# Reshaping a minibinder for a putative pre-16S rRNA nuclease

The target was a putative pre-16S rRNA nuclease from unclassified bacteria, possibly a single domain of the full protein.

Target sequence: MAKILAIDWGEKKSGLAISDKEARFSFAYALLPSVGLEKEIKKIVKLEEISTVVLGRPRNMDGSLGSQAEKVFKFAEILSKEVNIPIKYEDETGTSSLVKSQMIKEGLHPEKNKDLIDKRAAQLILEGYLNEQNN

The starting design was a helical minibinder of 67 residues: DERKYAKAFNMFLLLGNENPEKTFKSILKYLGVPSDEFYKIFLEKIKSVKTIDDIFEVFIKIMKELQ

This is the structural model for those sequences.
């Protein structure tokens, strides 16, 4: 079965989310340092039998790609040398505010739980990707 | 149904498995699951499993047993 790993790449830390083996649900998986991340992803891909990696692709409010997207593309290039599976993108715009509002609806305290924000963001990227595949 | 367990499992993963946030303990209480017994059994059973799917199966089994 196809399992999908989503990455919310950041310069210091990156959030990871993973699907179940039937690609029905998204789960927060890890929050890892971005230094050496490609090698940790290689280990995860082997362990979890990941078939596709999805990278969050940040966009400016006007819909354009900016310097943060360029850094994601550079990471994707590095990652493609470590894994031999497809790397795809999921567009994500202005998500910190949305993540915080969703956490509040869930009864969480986003101001006190920055790691939760980062983990939740990766999970939302994966949810968006899975929803597009099921439409 | 499976969806409520998947939502609870994701909250567990977000909050960690040893020092739960008040919110996850409330979820366990709503589902009729005693939190101290859940964590004791869960931590022991996951020592021998590796993949997220195996961990999710363990989670569901314990949730159903303790409800």
């Amino acid at each position: 079965m196809a399992k999908i790993l989503a990455i919310d790449w950041g310069e210091k830390k990156s959030g990871l989310a993973i699907s179940d083996k039937e690609a029905r649900f998204s789960f927060a998986y890890a929050l890892l340092p971005s230094v050496g991340l490609e090698k940790e992803i290689k280990k995860i891909v082997k362990l979890e039998e990941i078939s596709t990696v999805v990278l969050g692709r940040p966009r400016n409010m006007d819909g354009s790609l900016g310097s943060q997207a360029e850094k994601v593309f550079k990471f994707a290039e590095i990652l493609s040398k470590e894994v031999n599976i497809p790397i795809k993108y999921e567009d994500e715009t202005g998500t910190s505010s949305l993540v915080k509002s969703q956490m509040i609806k869930e009864g969480l305290h986003p101001e006190k739980n920055k790691d939760l924000i980062d983990k939740r963001a990766a999970q939302l990227i994966l949810e968006g990707y899975l929803n597009e595949q099921n439409n | 149904d499976e969806r409520k367990y998947a939502k609870a499992f994701n909250m567990f993963l977000l909050l960690g498995n040893e020092n739960p946030e008040k919110t996850f303990k409330s979820i366990l209480k709503y589902l009729g699951v005693p939190s101290d017994e859940f964590y004791k059994i869960f931590l022991e059973k996951i020592k021998s499993v590796k993949t997220i799917d195996d961990i999710f199966e363990v989670f569901i089994k314990i949730m159903k047993e303790l409800q």

The site on the target included strand residues Lys3, Ile18, Phe27 and Ala28, and a loop bearing Asp20, Lys21, Arg24 and Phe25. Helices supplied Leu47, Glu48, Leu116, Lys119, Arg120 and Gln123, and another loop supplied Gly107 and Leu108. The binder faced this surface mainly with helices 1 and 4.

All structures and effects of swaps described here were computed, not measured. Each candidate was made from, and compared with, the running best.

## 1. Y30R and I62T

The binder's Tyr30, in helix 2, and Ile62, in helix 4, had no lasting contact with the target. Modeling suggested that, upon these swaps, the binder gained affinity, and the candidate became the running best. Neither new residue engaged the target either, so contacts did not explain the gain, and neither swap could be credited alone.

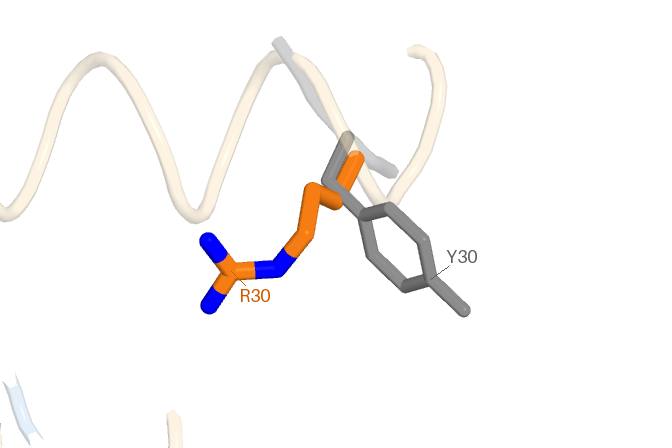
The Y30R swap, with no target residue near enough to draw; in the close-ups, old side chains are gray, new ones orange and target residues blue. In every panel, a dashed line is a polar contact in that particular model; the text goes by what most predictions agree on, which may be fewer bonds.

## 2. A6V and K50E

Ala6, in binder helix 1, rested against the target's Phe25 and Phe27, while the binder's loop residue Lys50 touched target Leu47. This candidate was predicted to bind much like the running best and was not kept. Val6 touched only Phe25, and Glu50 still met Leu47. Small gains and losses elsewhere in the interface may have balanced out.

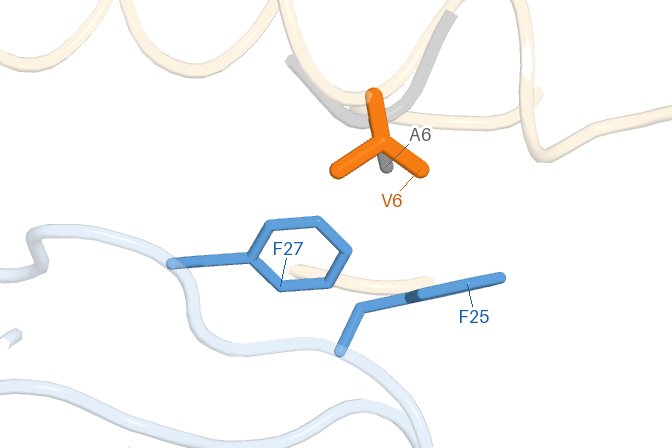
The A6V swap beside target Phe25 and Phe27.

## 3. I60V

Ile60, in binder helix 4, did not engage the target. With I60V in place, predicted binding was about the same, and the running best stood. Valine made no contact either, and losing one methyl group away from the interface apparently mattered little.

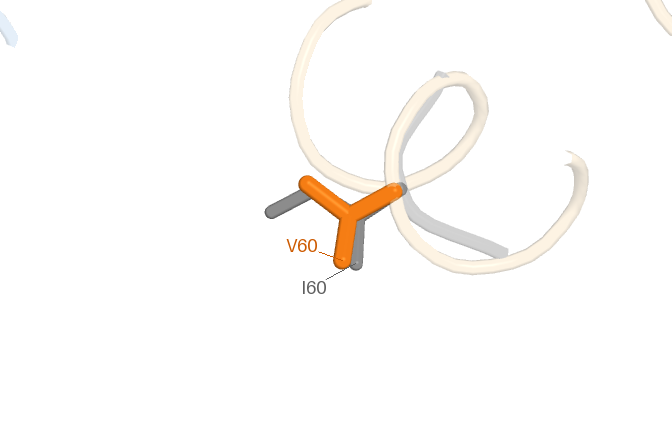
The I60V swap, with no target residue near enough to draw.

## 4. L14A and D53L

Leu14, in binder helix 1, lay against target Ala28, Leu116, Lys119 and Arg120. Asp53, in helix 4, formed a salt bridge with target Lys3, hydrogen-bonded to the Lys21 backbone and touched Asp20, close to the like-charged Glu48. Against the running best, the candidate was predicted to be far worse and was discarded.

No reliable bound arrangement emerged. Alanine offers much less packing surface, and leucine can form neither a salt bridge nor a side-chain hydrogen bond, so either swap could have been responsible.

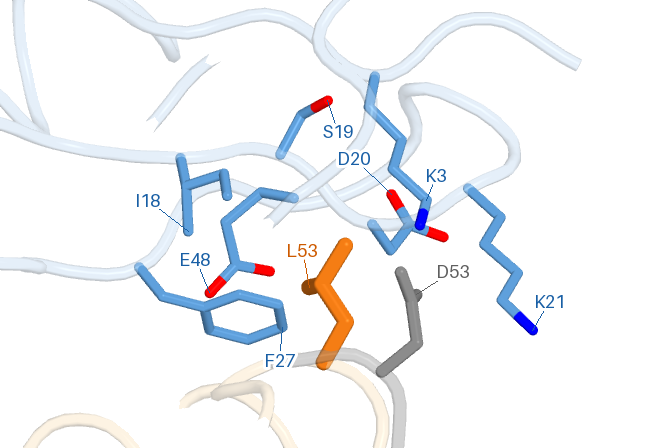
The D53L swap among target residues including Lys3, Asp20, Lys21 and Glu48.

## 5. I52R

Ile52, in binder helix 4, nestled against target Ile18, Tyr29 and Glu48, and its backbone hydrogen-bonded to Glu48. Modeling suggested that, upon I52R, the binder lost much of its affinity, so the swap was dropped. The complex could not be modeled with confidence. A long, charged side chain probably fitted poorly where a compact hydrocarbon had sat, despite the nearby glutamate.

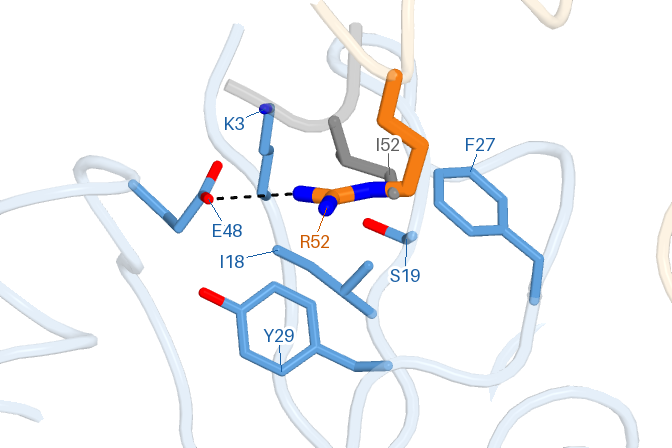
The I52R swap near target Ile18, Phe27, Tyr29 and Glu48.

## 6. L15M

Leu15, in binder helix 1, only grazed target Leu108 and Leu116. The L15M candidate was expected to bind about as tightly as the running best, which stayed in place. Met15 settled against Leu108, while the binder's Leu14 lost contact with target Arg120. This peripheral position seemed to accept another hydrophobic side chain without benefit.

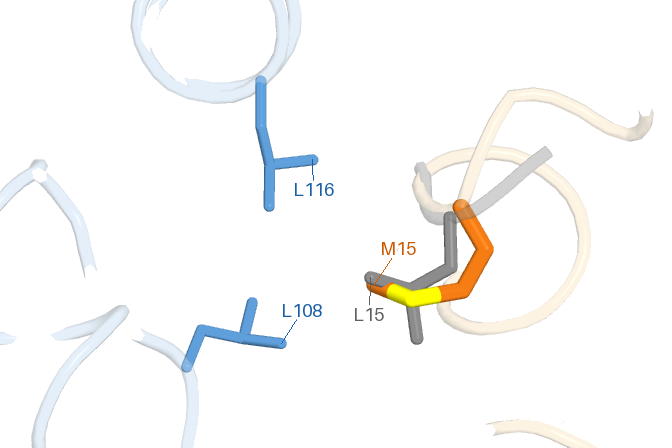
The L15M swap beside target Leu108 and Leu116.

## 7. A6M and L13F

In binder helix 1, Ala6 touched target Phe25 and Phe27, and Leu13 touched Phe27 and Ala28. With both swaps in place, predicted binding was far weaker, and they were rejected. The binder had no dependable position on the target. Both swaps added bulk around Phe27, so crowding was plausible, although their effects could not be separated.

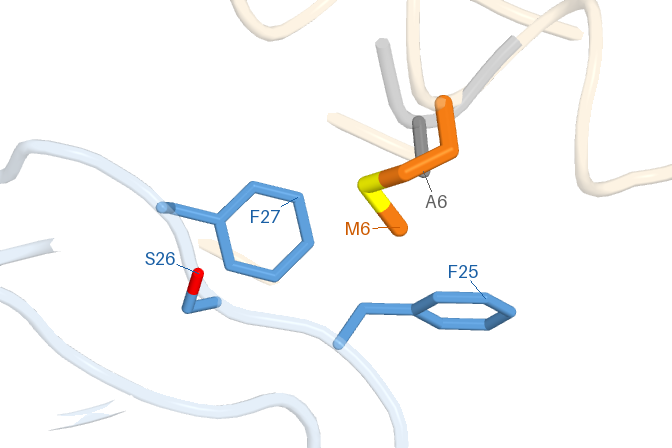
The A6M swap beside target Phe25, Ser26 and Phe27.

## 8. I52R and D53N

The binder's Ile52 sat against target Ile18, Tyr29 and Glu48, and neighboring Asp53 bonded to Lys3 and the Lys21 backbone. The prediction placed this candidate far below the running best, and it was set aside.

Arg52 touched Tyr29 and hydrogen-bonded to the target backbone at Ala28 and Tyr29, but lost Ile18 and Glu48. Asn53 stayed against Lys3, Asp20 and Lys21 without the salt bridge or hydrogen bond. Because I52R alone had already caused a large predicted loss, the cost of D53N remained unknown.

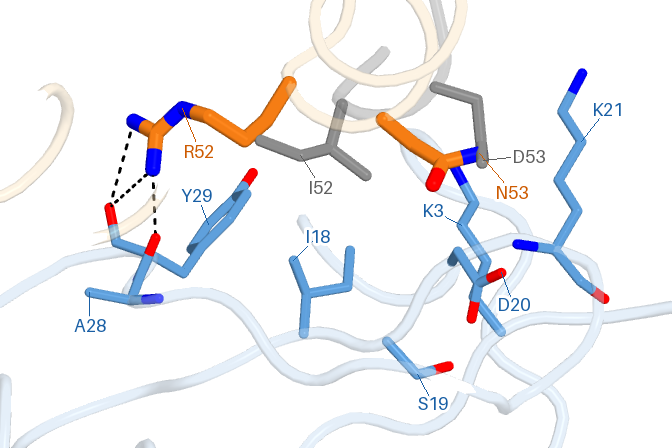
The I52R and D53N swaps near target Lys3, Ile18, Lys21, Ala28 and Tyr29.

## 9. F9L and L13K

Phe9 and Leu13, a turn apart in binder helix 1, both leaned on target Phe27, and Leu13 also reached Ala28. Modeling suggested that, upon these swaps, the binder lost affinity sharply, and the running best was retained. No trustworthy complex was obtained. Placing lysine's charge against a nonpolar patch was a plausible cause, though this pair alone could not establish it.

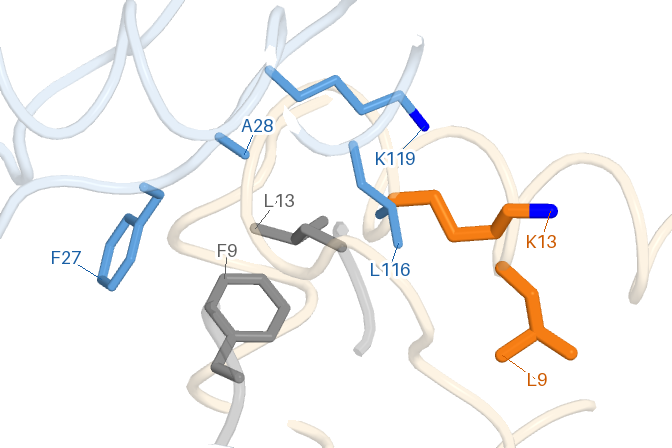
The L13K and F9L swaps, laid onto the earlier design's pose, near target Phe27, Ala28, Leu116 and Lys119.

## 10. L15I

The binder's Leu15 made only glancing contact with target Leu108 and Leu116. With isoleucine there, the binder was predicted to hold the target about as well as before, and the swap was not adopted. Ile15 met both leucines, and binder Thr23 gained contact with target Gly107. As with methionine, closer contact at this edge brought no evident advantage.

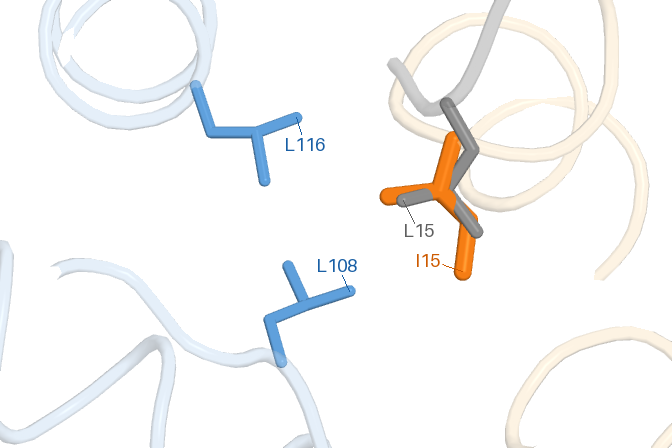
The L15I swap beside target Leu108 and Leu116.

## 11. R3L and I52Q

Arg3, in binder helix 1, brushed target Phe25, while Ile52 lay against Ile18, Tyr29 and Glu48. With these swaps in place, modeled binding was much weaker, and neither was kept. The binder's placement became uncertain. Polar glutamine at position 52 was the likelier cause, given the result with arginine, but R3L could not be excluded.

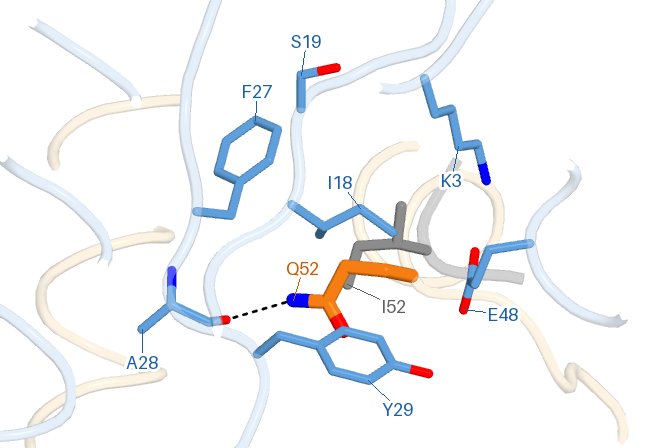
The I52Q swap near target Ile18, Phe27, Tyr29 and Glu48.

## 12. L15M and D53M

The binder's Leu15 skimmed target Leu108 and Leu116, while Asp53 paired with Lys3 and bonded to the Lys21 backbone. Relative to the running best, predicted binding was far worse, and the candidate was discarded.

Met15 touched Leu108, and Met53 touched only Asp20. The binder's Lys50 and Phe56 also lost contact with target Leu47 and Phe25, respectively. Since L15M alone had been neutral, the loss pointed to D53M, probably because methionine could not replace the aspartate's polar bonds.

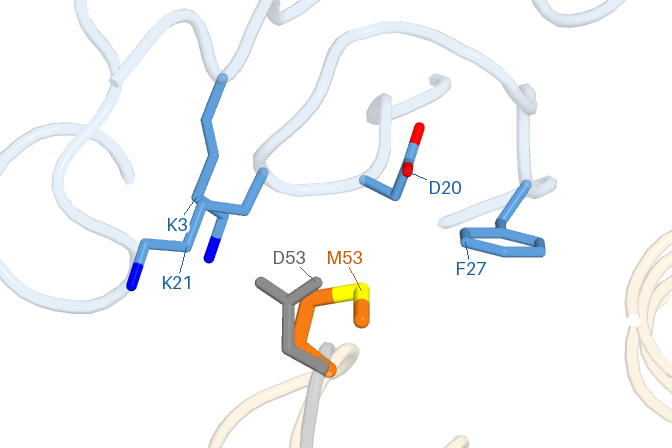
The D53M swap near target Lys3, Asp20, Lys21 and Phe27.

## 13. L13A

Leu13, in binder helix 1, spanned target Phe27 and Ala28. Modeling suggested that, upon L13A, the binder lost a great deal of affinity, and leucine was retained. Ala13 reached Ala28 but not Phe27, and the binder's Glu2, Ala6 and Asp53 each lost a contact despite a new hydrogen bond from Asn10. Leucine's size and shape appeared to seat the helix, consistent with the losses in candidates carrying phenylalanine or lysine here.

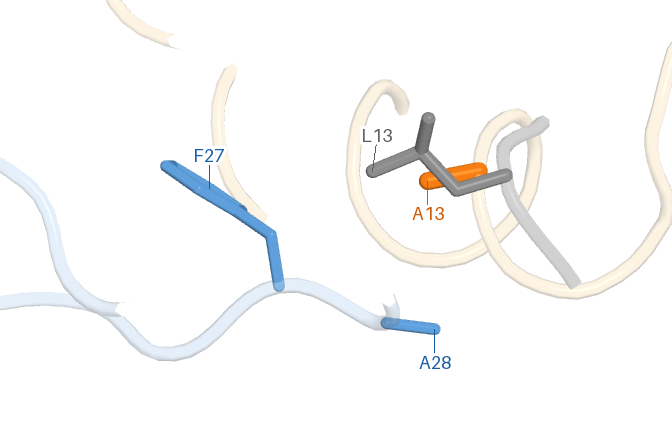
The L13A swap beside target Phe27 and Ala28.

## 14. N10Y

Asn10, in binder helix 1, touched target Phe27 and hydrogen-bonded to Gln123 and the Ala28 backbone. The N10Y candidate was predicted to bind far more loosely and was rejected. It yielded no credible docked structure. A small amide can satisfy an exposed strand backbone at close range, and tyrosine probably could not reproduce that geometry.

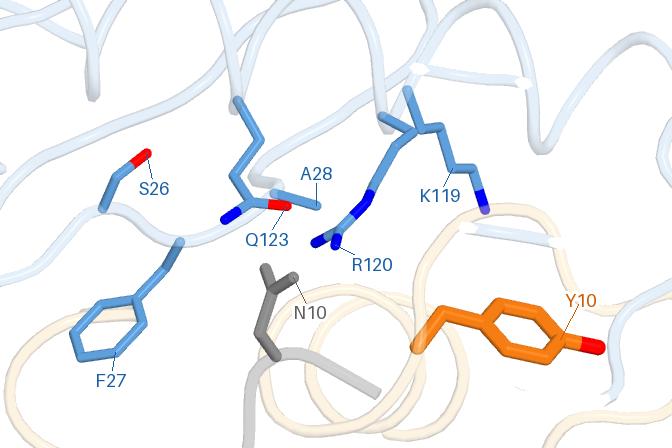
The N10Y swap, laid onto the earlier design's pose, near target Phe27, Ala28 and Gln123.

## 15. F9L

Phe9, in binder helix 1, touched target Phe27. With F9L in place, predicted binding was stronger, and this candidate became the running best. Leu9 kept the contact, and the binder's Ile52 now reached Phe27 too. The smaller side chain may have let both helices fit around that ring, although the same Ile52 contact had appeared in candidate 2 without a gain. The result also implicated L13K in the loss seen for candidate 9.

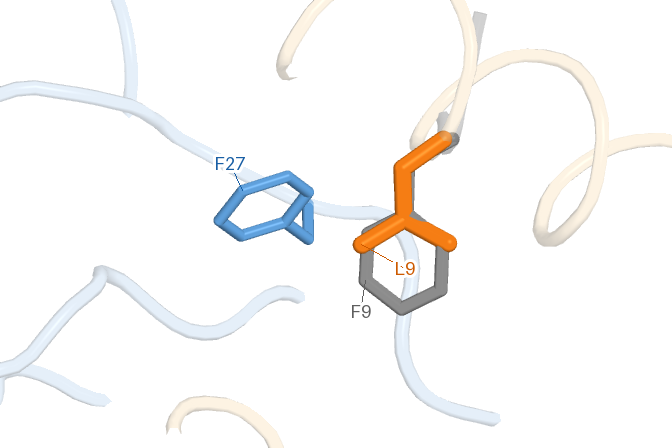
The F9L swap beside target Phe27.

## 16. T23V and K50E

Thr23, in binder helix 2, had no persistent target contact, and the loop residue Lys50 touched target Leu47. Compared with the running best, the candidate was predicted to be better, and both swaps were carried forward.

Val23 lay against target Gly107 and Leu108, while Glu50 kept the Leu47 contact. Exchanging threonine's hydroxyl for a methyl group plausibly suited this nonpolar patch. K50E had shown no benefit alongside A6V, but neither swap was tried alone, so the credit remained shared.

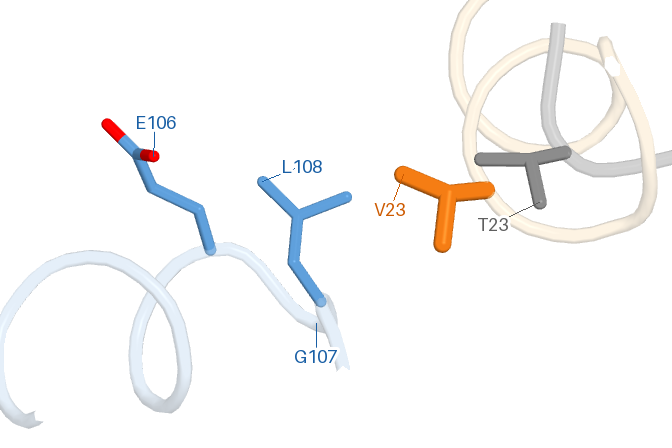
The T23V swap near target Glu106, Gly107 and Leu108.

## 17. L28A and I41L

The binder's Leu28, in helix 2, and Ile41, in helix 3, made no regular target contact. Modeling suggested that, upon these swaps, affinity fell steeply, and they were dropped. The new residues also stayed clear of the target, yet binder Met11 lost target Leu108, and Val23 lost Gly107. Altered packing within the binder may have shifted its binding face.

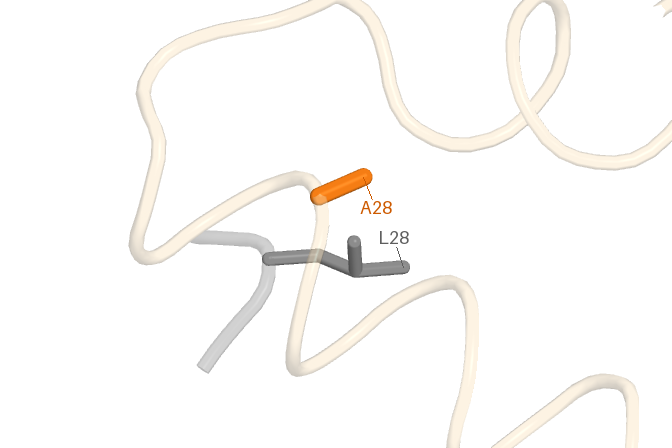
The L28A swap, with no target residue near enough to draw.

## 18. Y39A and K64E

Neither Tyr39, in binder helix 3, nor Lys64, in helix 4, engaged the target. This candidate was expected to bind far more weakly than the running best and was not kept. Its bound position could not be established. Interface contacts offered no explanation, though removing a large ring or reversing a charge might have disturbed the binder's fold.

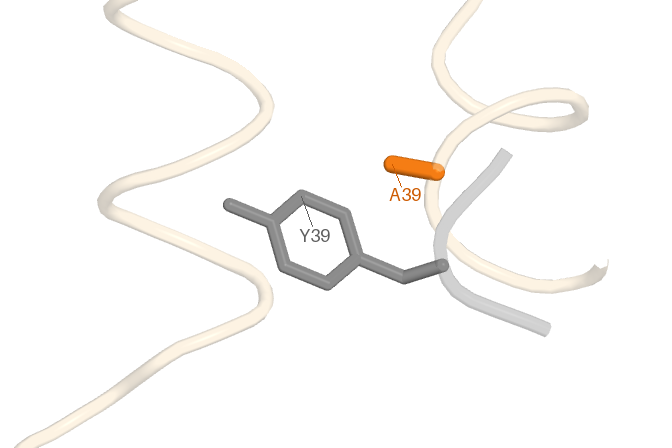
The Y39A swap, laid onto the earlier design's pose, with no target residue near enough to draw.

## 19. N10V and T51K

The binder's Asn10 touched target Phe27 and Gln123 and hydrogen-bonded to the Ala28 backbone, while its loop residue Thr51 touched Glu48. With both swaps in place, predicted binding was far weaker, and the running best stood. No convincing complex emerged. Valine's side chain cannot hydrogen-bond, which fitted the sensitivity seen with N10Y, but T51K may also have contributed.

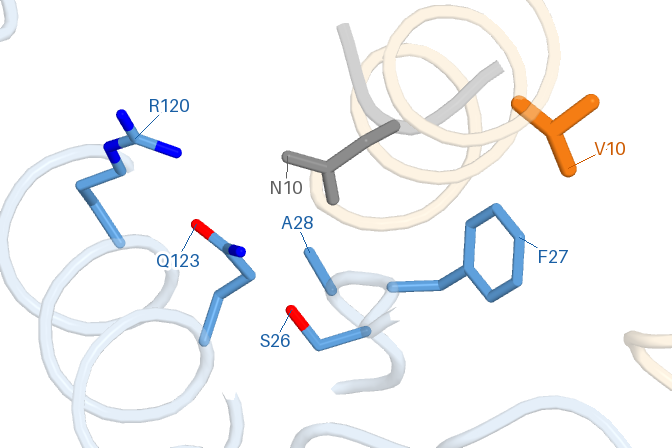
The N10V swap, laid onto the earlier design's pose, near target Phe27, Ala28 and Gln123.

## The resulting design

Candidate 16 was the best overall, carrying F9L, T23V, Y30R, K50E and I62T. Its interface was modeled with confidence, and it was predicted to bind far better than the starting design.

Final sequence: DERKYAKALNMFLLLGNENPEKVFKSILKRLGVPSDEFYKIFLEKIKSVETIDDIFEVFIKTMKELQ

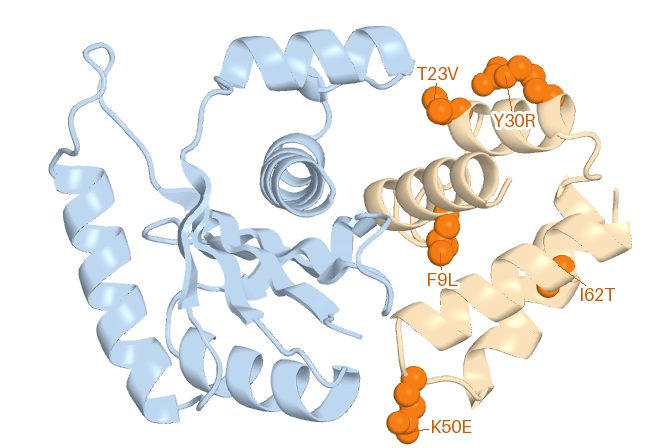
The whole final complex, with the target pale blue, the binder pale orange and the side chains that differ from the start as orange spheres.

## What this target wants from a binder

The predictions favored close-fitting hydrophobic side chains around target Phe25 and Phe27, supplied by the binder's Ala6, Leu9, Leu13, Ile52 and Phe56. Leucine was preferred to phenylalanine at position 9 and to alanine at 13. Binder Leu14 extended the interface toward target Ala28, Lys119 and Arg120, although its contribution was never isolated.

They also favored two polar anchors on the binder: Asn10, bonded to the target's Ala28 backbone, and Asp53, bonded to Lys3 and the Lys21 backbone. Near target Leu108, binder position 15 accepted leucine, methionine or isoleucine, and Val23 added contact as part of a favorable pair of swaps.

The predictions argued against polar or charged side chains at binder position 52, against shrinking or charging Leu13, and against hydrophobic replacements for either anchor. Added bulk at positions 6 and 13 together was also disfavored. Residues outside the interface needed care too, since the paired swaps at 28 and 41, and at 39 and 64, brought large predicted losses.